Interviewer: The target is FliT, a flagellar protein from Pseudomonadota, and the binder is an antibody Fv.

The target sequence is: MSESSLLAELTLLETQLRDLSSAQSFEGLLSLLNAKHDFIHDLDVSIMNDDEKQAFISFSQTHYDVMLSIKAIREETLEELKGRSSAKKKVRQYKGVQNSAG

The starting design is: VH: QVQLKESGPGLVQPSQTLSLTCTVSGFSLTKYAVNWVRQATGRGLEWMGGVTGSGTTKYNSALKSRLTITRDTSKSQVFLKMHSLQSEDTATYYCARNGFFGFGFPGEMDAWGQGTTVTVSS VL: DIQMTQSPASLSASLGETVTIECRASEDISNFLAWYQQKPGKSPQLLIYNAKYLETGVPSRFSGSGSGTQYSLKINSLQSEDVASYFCQHTFMAPRTFGGGTKLELK

Predicted structure:
């Protein structure tokens, strides 16, 4: 019962992260991560079965991919705000590439 | 701005109890895990234990029998108490925060205090 | 407990050289690995998380690679400010153990 509940929760959380990231909903991402904070931070890999460990590893990879996308967008925004980037066409130097590699 | 600062006695006697305080600012202890790590002179780093944002503690098994980590979230403080000190407990003691968006999973430590040196004189 | 074996224990290199530090875990840690830099007299600072991603502010001459049980830190075009001790750490489960460290010095 609890093993299937953990697997389902990790799978749902990963799906929610992917959906919010695809929608570029950064407020939604922060809200979700805050709501799930204690669940995520108290995960104990040492008591997980193989299916739960795989779900945990997959979730963590998705989380890191989401964070890299946020970092890339933030870096592009900071370059534009320095006032010297308006002459450069706004290209996302990281657009689409790191998400597909995951 | 994220800051951590360790405080406590610099010199203690063998068999006594060490009490250290980590005072944090710029983040909430209910959102970030905080760890204790020590480094003996000329030696490597040893993770001692930590406390998560929910208050769950985890300990290095080698130290668990004599180590207690607690916190006061309203004062932004994390505490280390370690019994039965011996000369090999002489080290610099650091507190360090797990990183990014309030969860430290997978547990990398993205902010460190300056450390406090504890000498156990024999 | 997962043991982390780091090599070499010390190394000397010249400015502009490329150096590589190795870290081996006693079991698969699935890229849950961090690298830290500790300059003389200072606290450790995070360089790389999840085996390959640079922390904010870390120069691009640092890179991490590896998978499973084998991981590497590479420093391209060594600078004088890179003189430090370097530590790997697995972050897969408690206890989150460190490698023994690598002391990097200039020739």
């Amino acid at each position: 019962m609890s093993e299937s509940s953990l697997l389902a929760e990790l799978t749902l959380l990963e799906t929610q992260l992917r959906d919010l990231s695809s929608a570029q909903s950064f407020e939604g991402l922060l809200s979700l991560l805050n709501a799930k904070h204690d669940f995520i931070h108290d995960l104990d890999v040492s008591i997980m079965n193989d299916d739960e460990k795989q779900a945990f590893i997959s979730f963590s990879q998705t989380h890191y991919d989401v964070m890299l996308s946020i970092k890339a967008i933030r870096e592009e925004t900071l370059e534009e705000l320095k006032g010297r980037s308006s002459a450069k066409k706004k290209v996302r130097q990281y657009k689409g590439v790191q998400n597909s590699a995951g | 701005q994220v800051q951590l600062k360790e405080s406590g006695p610099g010199l203690v006697q063998p068999s006594q109890t060490l009490s250290l305080t980590c005072t944090v600012s710029g983040f909430s202890l209910t959102k970030y895990a905080v760890n204790w790590v020590r480094q003996a002179t000329g030696r490597g780093l040893e993770w001692m234990g930590g406390v998560t944002g929910s208050g769950t503690t985890k300990y290095n098994s080698a130290l668990k029998s004599r180590l207690t980590i607690t916190r006061d979230t309203s004062k932004s403080q994390v505490f280390l108490k370690m019994h039965s000190l011996q000369s090999e407990d002489t080290a610099t003691y650091y507190c360090a925060r797990n990183g990014f968006f309030g969860f430290g999973f997978p547990g990398e430590m993205d902010a460190w205090g300056q450390g406090t040196t504890v000498t156990v004189s024999s | 407990d997962i043991q982390m074996t780091q090599s070499p224990a010390s190394l000397s290199a010249s400015l502009g050289e490329t150096v590589t530090i190795e870290c081996r875990a006693s079991e698969d840690i699935s890229n849950f690995l961090a690298w830290y830099q500790q300059k003389p007299g200072k606290s450790p600072q995070l360089l790389i998380y999840n085996a390959k991603y640079l922390e904010t502010g870390v120069p691009s001459r640092f890179s991490g690679s590896g998978s499973g049980t084998q991981y590497s830190l590479k420093i391209n075009s060594l600078q004088s400010e890179d003189v430090a001790s370097y530590f790997c750490q697995h972050t897969f489960m408690a206890p989150r153990t460190f490698g023994g460290g690598t002391k990097l010095e200039l020739k």

Where is the site?

Designer: It spans two helical stretches of FliT and the loop between them, roughly H37 to K71. All structures and binding outcomes here are computed predictions, not measurements. I label binder residues heavy or light, numbered sequentially along each chain rather than by an antibody scheme.

Interviewer: The first trial changes heavy K to R at position 58 and heavy F to Y at position 100. What happens?

Designer: The modelled interaction gets stronger, and both replacements stay. Heavy R58, in CDR-H2, keeps the salt bridge to target D44, rests against that residue and adds a hydrogen bond to the target D42 backbone, plausibly because arginine offers more donors. In CDR-H3, heavy Y100 packs against target M67, which phenylalanine only grazes. Either replacement could be responsible.

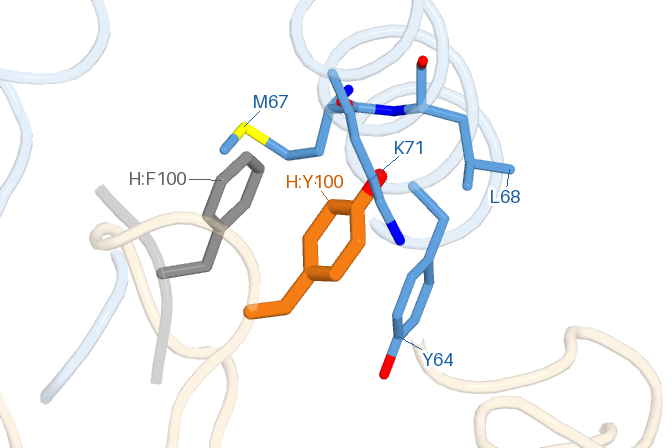
Heavy F to Y at position 100, with the old side chain gray, the new one orange and target Y64, M67, L68 and K71 blue. Dashes in these pictures mark polar contacts in a single prediction; the text goes by what most predictions agree on, which may be fewer bonds.

Interviewer: What about heavy E to I at position 108?

Designer: It makes the modelled interaction much weaker and is dropped. Heavy E108, in CDR-H3, hydrogen bonds to target Y64. Isoleucine's side chain cannot, and no reliable pose emerges, suggesting that this tyrosine needs a polar partner.

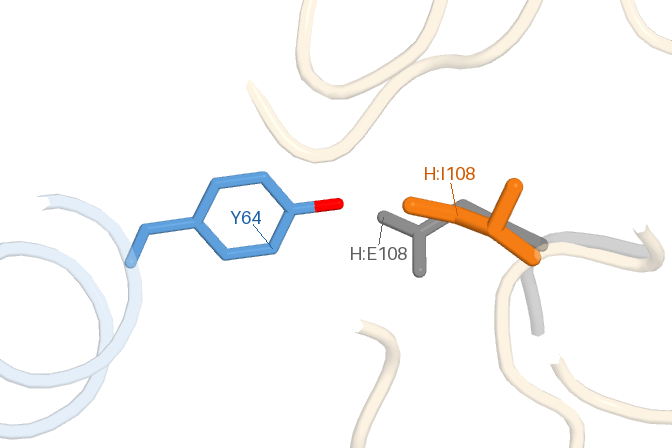
Heavy E to I at position 108, beside target Y64.

Interviewer: And heavy Y to F at position 100, with light F to L at position 32?

Designer: The modelled interaction weakens sharply, so neither stays. In the best design so far, heavy Y100 meets target M67, and light F32, in CDR-L1, lies against target F56 and S60. The variant cannot be placed confidently. Since the starting design tolerates heavy F100, I suspect the loss of the light chain's ring.

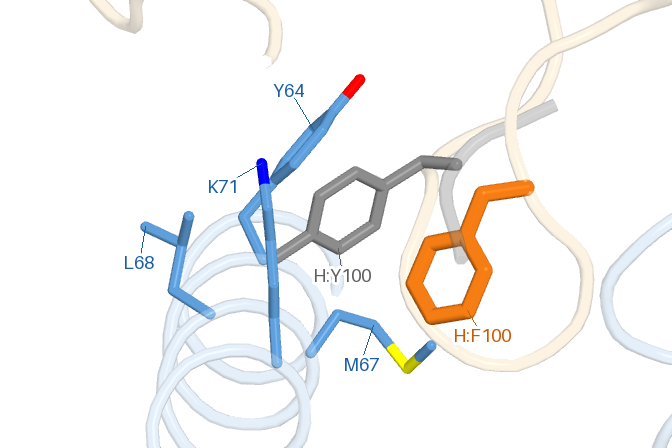
Heavy Y to F at position 100, overlaid on the earlier pose near target Y64, M67 and L68.

Interviewer: How do heavy G to A at position 53 and light M to L at position 93 fare?

Designer: They give a weaker modelled interaction and are discarded. Heavy A53, in CDR-H2, gains contact with target H41. But light L93, in CDR-L3, reaches only target V45, whereas the longer methionine also reaches S46, and light S30 leaves target I57. Those losses may outweigh the gain.

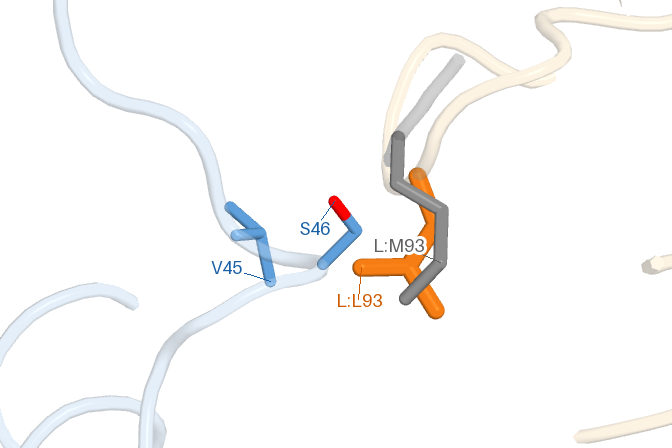
Light M to L at position 93, with target V45 and S46.

Interviewer: Next come light F to Y at position 32 and light Y to G at position 53.

Designer: The modelled interaction is far weaker, and both are rejected. One adds a hydroxyl to the ring facing target F56 and S60, while the other removes the CDR-L2 ring resting on target L68. Crowding or lost packing could be to blame, but there is no dependable pose to check.

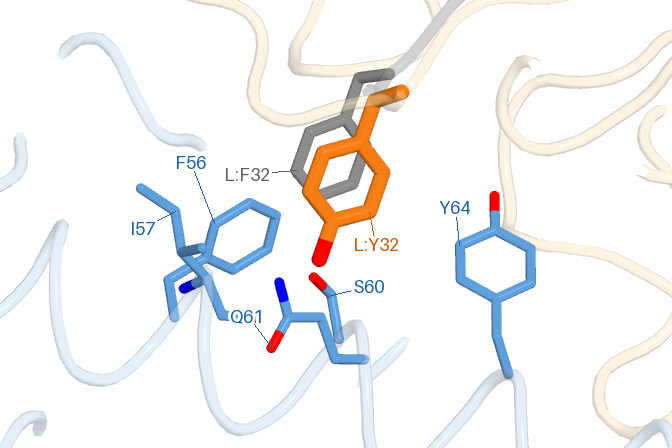
Light F to Y at position 32, overlaid on the earlier pose near target F56, I57 and S60.

Interviewer: What does heavy P to S at position 106 do?

Designer: It strengthens the modelled interaction and is carried forward. This CDR-H3 proline has no consistent target contact, and serine only brushes target V45 and F56. However, the pose shifts: heavy G104 gains a hydrogen bond between its backbone and that of target H41, while heavy S54 loses its packing against target D38. Removing proline's constraint may let the loop settle better.

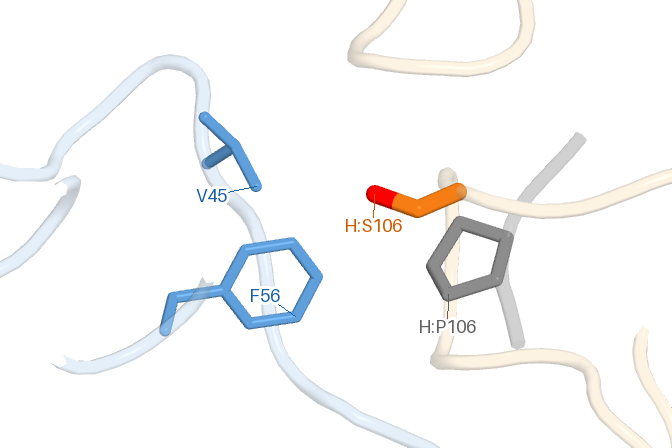
Heavy P to S at position 106 near target V45 and F56, with the old binder overlaid on the new pose.

Interviewer: And heavy F to D at position 103, with light S to T at position 30?

Designer: A much weaker modelled interaction results, so neither is kept. Heavy F103, in CDR-H3, nestles among target I40, F56, F59, S60, H63 and Y64, and light S30, in CDR-L1, touches target I57. The variant has no trustworthy pose. Putting a charge into that largely hydrophobic patch is the likelier cause, though it is not tested alone.

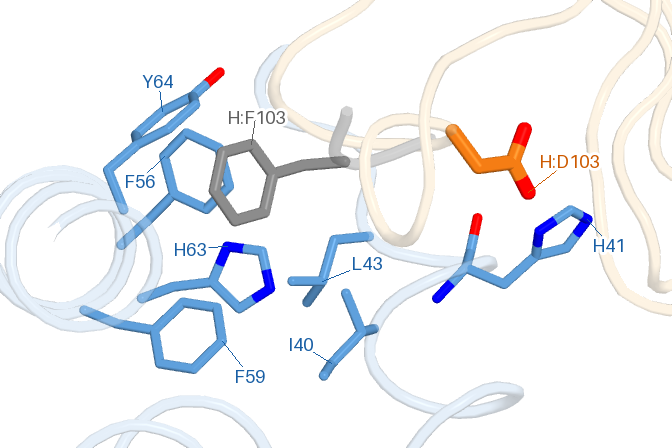
Heavy F to D at position 103, among target I40, F56, F59, H63 and Y64.

Interviewer: What follows from light F to A at position 32 and light N to L at position 50?

Designer: The modelled interaction gets far weaker, and both are dropped. Alanine removes the ring against target F56 and S60, while leucine replaces a polar CDR-L2 neighbour of target Y64. The pose becomes uncertain, as with the earlier replacements of light F32. That points to the phenylalanine, although each of those trials changes something else too.

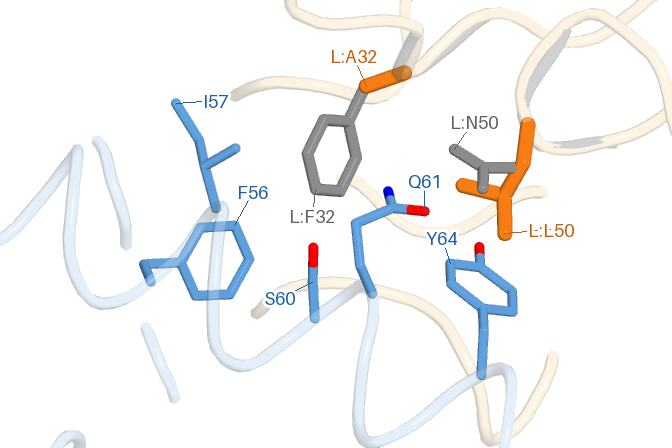
Light F to A at position 32 and N to L at position 50, overlaid on the earlier pose near target F56, S60 and Y64.

Interviewer: Take heavy G to Y at position 104 and heavy S to I at position 106.

Designer: Together they weaken the modelled interaction and are set aside. Heavy Y104 leans on target H41 in place of glycine's backbone hydrogen bond, and heavy I106 presses against target F56. The pose shifts, and heavy K31 loses its packing with target H37. Extra bulk seems a poor trade for a close backbone fit.

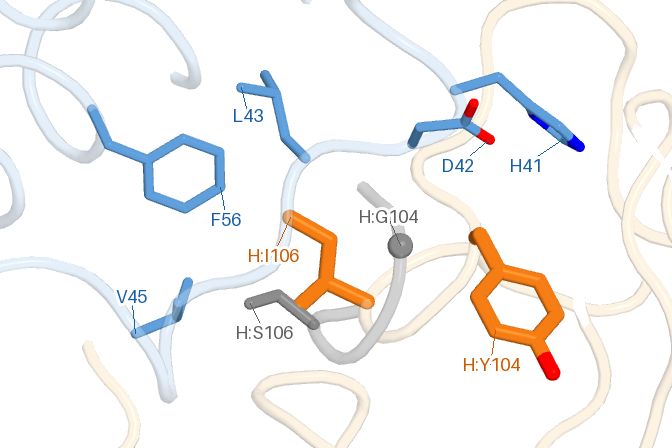
Heavy G to Y at position 104 and S to I at position 106, with target H41, V45 and F56.

Interviewer: How about heavy T to I at position 57 and heavy Y to P at position 100?

Designer: The modelled interaction becomes much stronger, making this the best design so far. Heavy P100 gives up tyrosine's packing against target M67, but its backbone hydrogen bonds to target H41. In CDR-H1, heavy K31 gains a salt bridge to target D38, and heavy Y32 settles against target H37 and H41. Proline may hold CDR-H3 in a helpful shape. Heavy position 57, in CDR-H2, has no persistent target contact before or after, but could contribute indirectly.

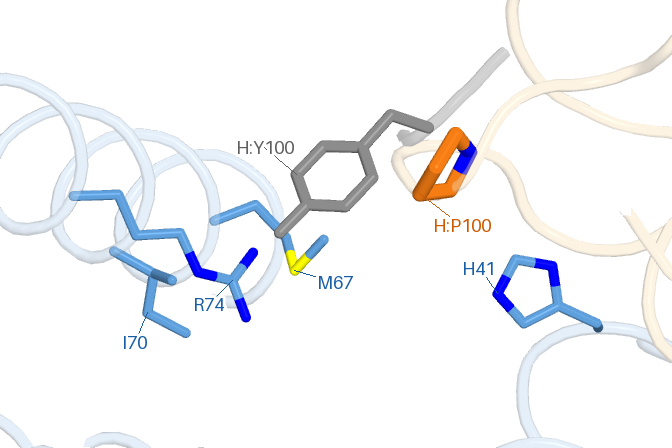
Heavy Y to P at position 100, with target H41, M67, I70 and R74.

Interviewer: And heavy G to P at position 102, with heavy F to L at position 105?

Designer: That pair greatly weakens the modelled interaction and is not retained. Heavy G102 skims target I40, H41 and H63, while heavy F105 pairs its backbone with that of target L43 and rests against target D44. The variant yields no reliable placement. Proline might distort this stretch of CDR-H3, or leucine might fit less well.

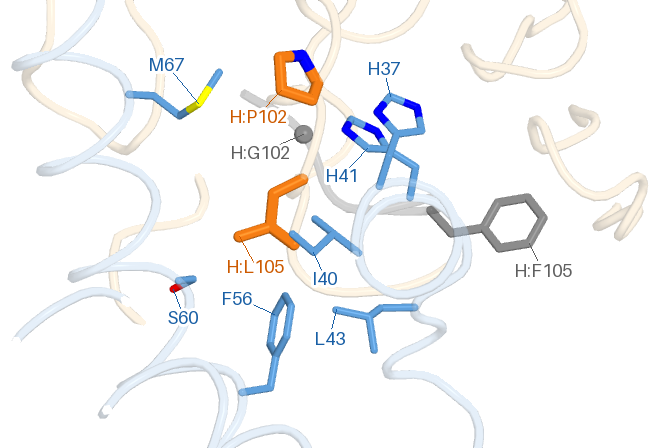
Heavy G to P at position 102 and F to L at position 105, overlaid on the earlier pose near target I40, H41 and L43.

Interviewer: What happens with heavy G to K at position 107?

Designer: The modelled interaction is much weaker, so glycine stays. It only grazes target Y64, yet lysine leaves the pose unresolved. That faint contact explains little. Perhaps CDR-H3 needs glycine's flexibility or lacks room for a long, charged side chain.

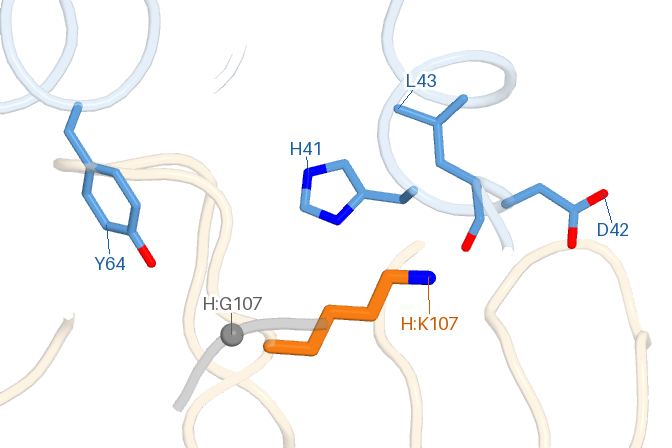
Heavy G to K at position 107, overlaid on the earlier pose near target H41, D42, L43 and Y64.

Interviewer: And light Y to F at position 49?

Designer: The modelled interaction is essentially unchanged, and tyrosine is retained. Either ring at this framework position lies against target Y64, so the hydroxyl appears dispensable. The backbone bond from heavy G104 to target H41 disappears without evident cost.

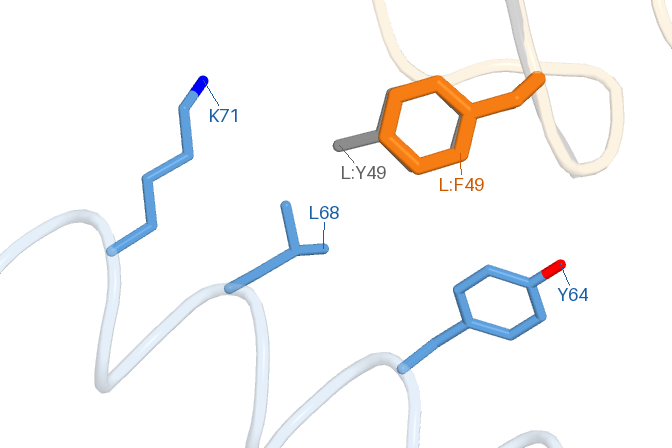
Light Y to F at position 49, with target Y64, L68 and K71.

Interviewer: What about heavy F to G at position 105 and light F to W at position 92?

Designer: They leave the modelled interaction far weaker, and neither stays. Light W92, in CDR-L3, covers target V45, F56 and I57 as phenylalanine does, but heavy G105 loses hold of target L43 and D44. Despite some new packing elsewhere, the heavy K31 salt bridge and heavy Y32 contacts also vanish. Glycine may make the loop too loose, though tryptophan's bulk could contribute.

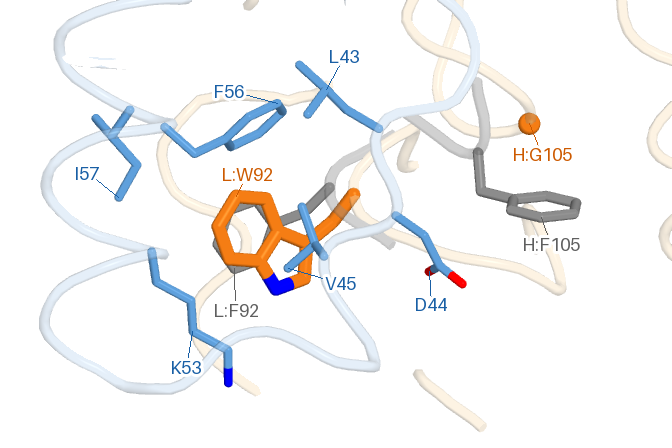
Heavy F to G at position 105 and light F to W at position 92, with target L43, D44, V45, F56 and I57.

Interviewer: How do heavy F to P at position 101 and light L to Q at position 54 turn out?

Designer: The modelled interaction gets weaker, so both are discarded. Heavy F101, in CDR-H3, covers target Y64, M67 and L68, whereas the smaller proline meets H63, Y64 and M67. Light position 54, in CDR-L2, loses a faint touch on target K71. Heavy G102 gains a backbone hydrogen bond to target H41, but heavy F103 leaves target L43. Reduced hydrophobic coverage is a plausible reason.

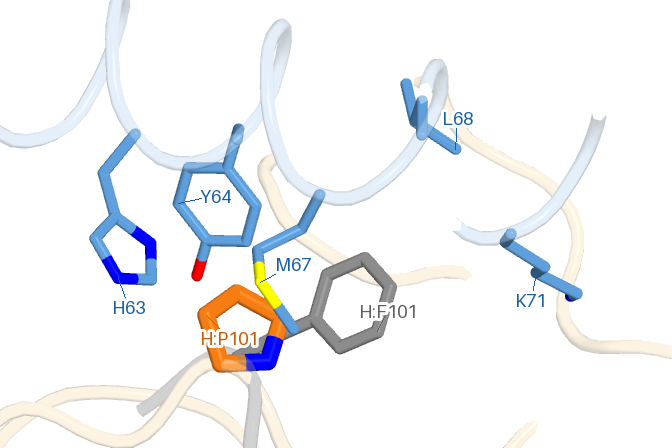
Heavy F to P at position 101, with target H63, Y64, M67 and L68.

Interviewer: And heavy K to H at position 31, with heavy T to Y at position 52?

Designer: The modelled interaction weakens greatly, and the pair is dropped. Heavy H31 keeps the backbone hydrogen bond and packing with target H37, but this mostly uncharged residue forms no salt bridge to target D38. In CDR-H2, heavy Y52 merely brushes target H41 and D42, losing threonine's hydrogen bond to D42. Either polar loss could matter.

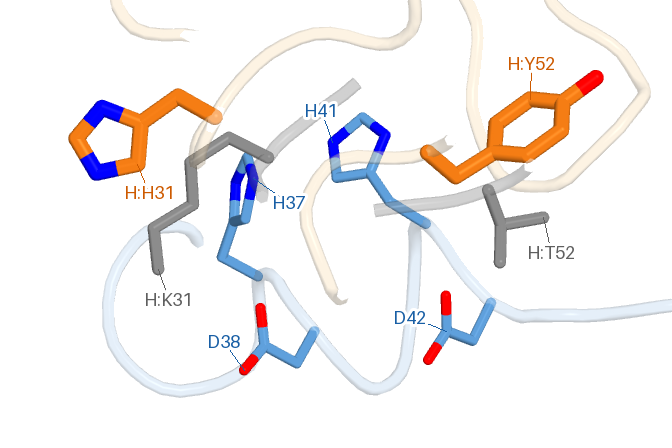
Heavy K to H at position 31 and T to Y at position 52, with target H37, D38, H41 and D42.

Interviewer: Which design is best overall?

Designer: The one from the tenth trial, whose modelled interaction is much stronger than the starting design's. Its replacements are all in the heavy chain: T to I at position 57, K to R at position 58, F to P at position 100 and P to S at position 106.

Its sequence is: VH: QVQLKESGPGLVQPSQTLSLTCTVSGFSLTKYAVNWVRQATGRGLEWMGGVTGSGTIRYNSALKSRLTITRDTSKSQVFLKMHSLQSEDTATYYCARNGPFGFGFSGEMDAWGQGTTVTVSS VL: DIQMTQSPASLSASLGETVTIECRASEDISNFLAWYQQKPGKSPQLLIYNAKYLETGVPSRFSGSGSGTQYSLKINSLQSEDVASYFCQHTFMAPRTFGGGTKLELK

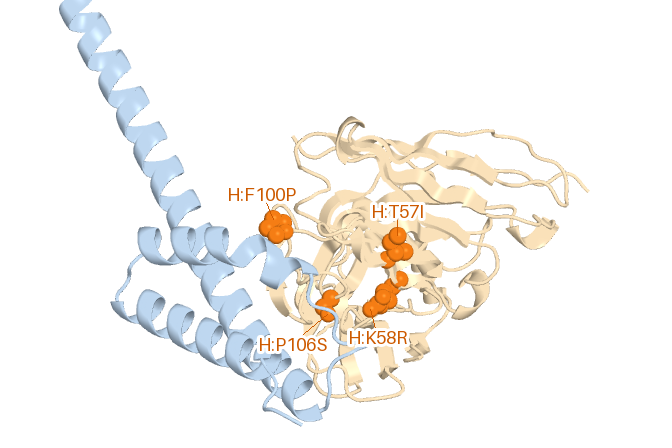
The whole final complex, with the target pale blue, the binder pale orange and side chains that differ from the start as orange spheres.

Interviewer: So what does this target want from a binder?

Designer: The predictions favor aromatic rings against its hydrophobic surface: heavy F103 between target I40 and F56, heavy F101 on target Y64, M67 and L68, and light F32 and F92 around target F56. They favor positive heavy K31 and R58 opposite target D38 and D44, small hydroxyl-bearing heavy T52 and S54 at target D42, and heavy E108 as a hydrogen bond partner for target Y64.

They also favor a CDR-H3 whose backbone can bond to target H41 and L43, here with heavy P100, G104, F105 and S106. They argue against a hydrophobic replacement at heavy 108 or a long, charged one at heavy 107. Less certainly, because those replacements come in pairs, they discourage replacing heavy G102 or G104, removing the contacting rings, or giving up the polar partners of the target's aspartates.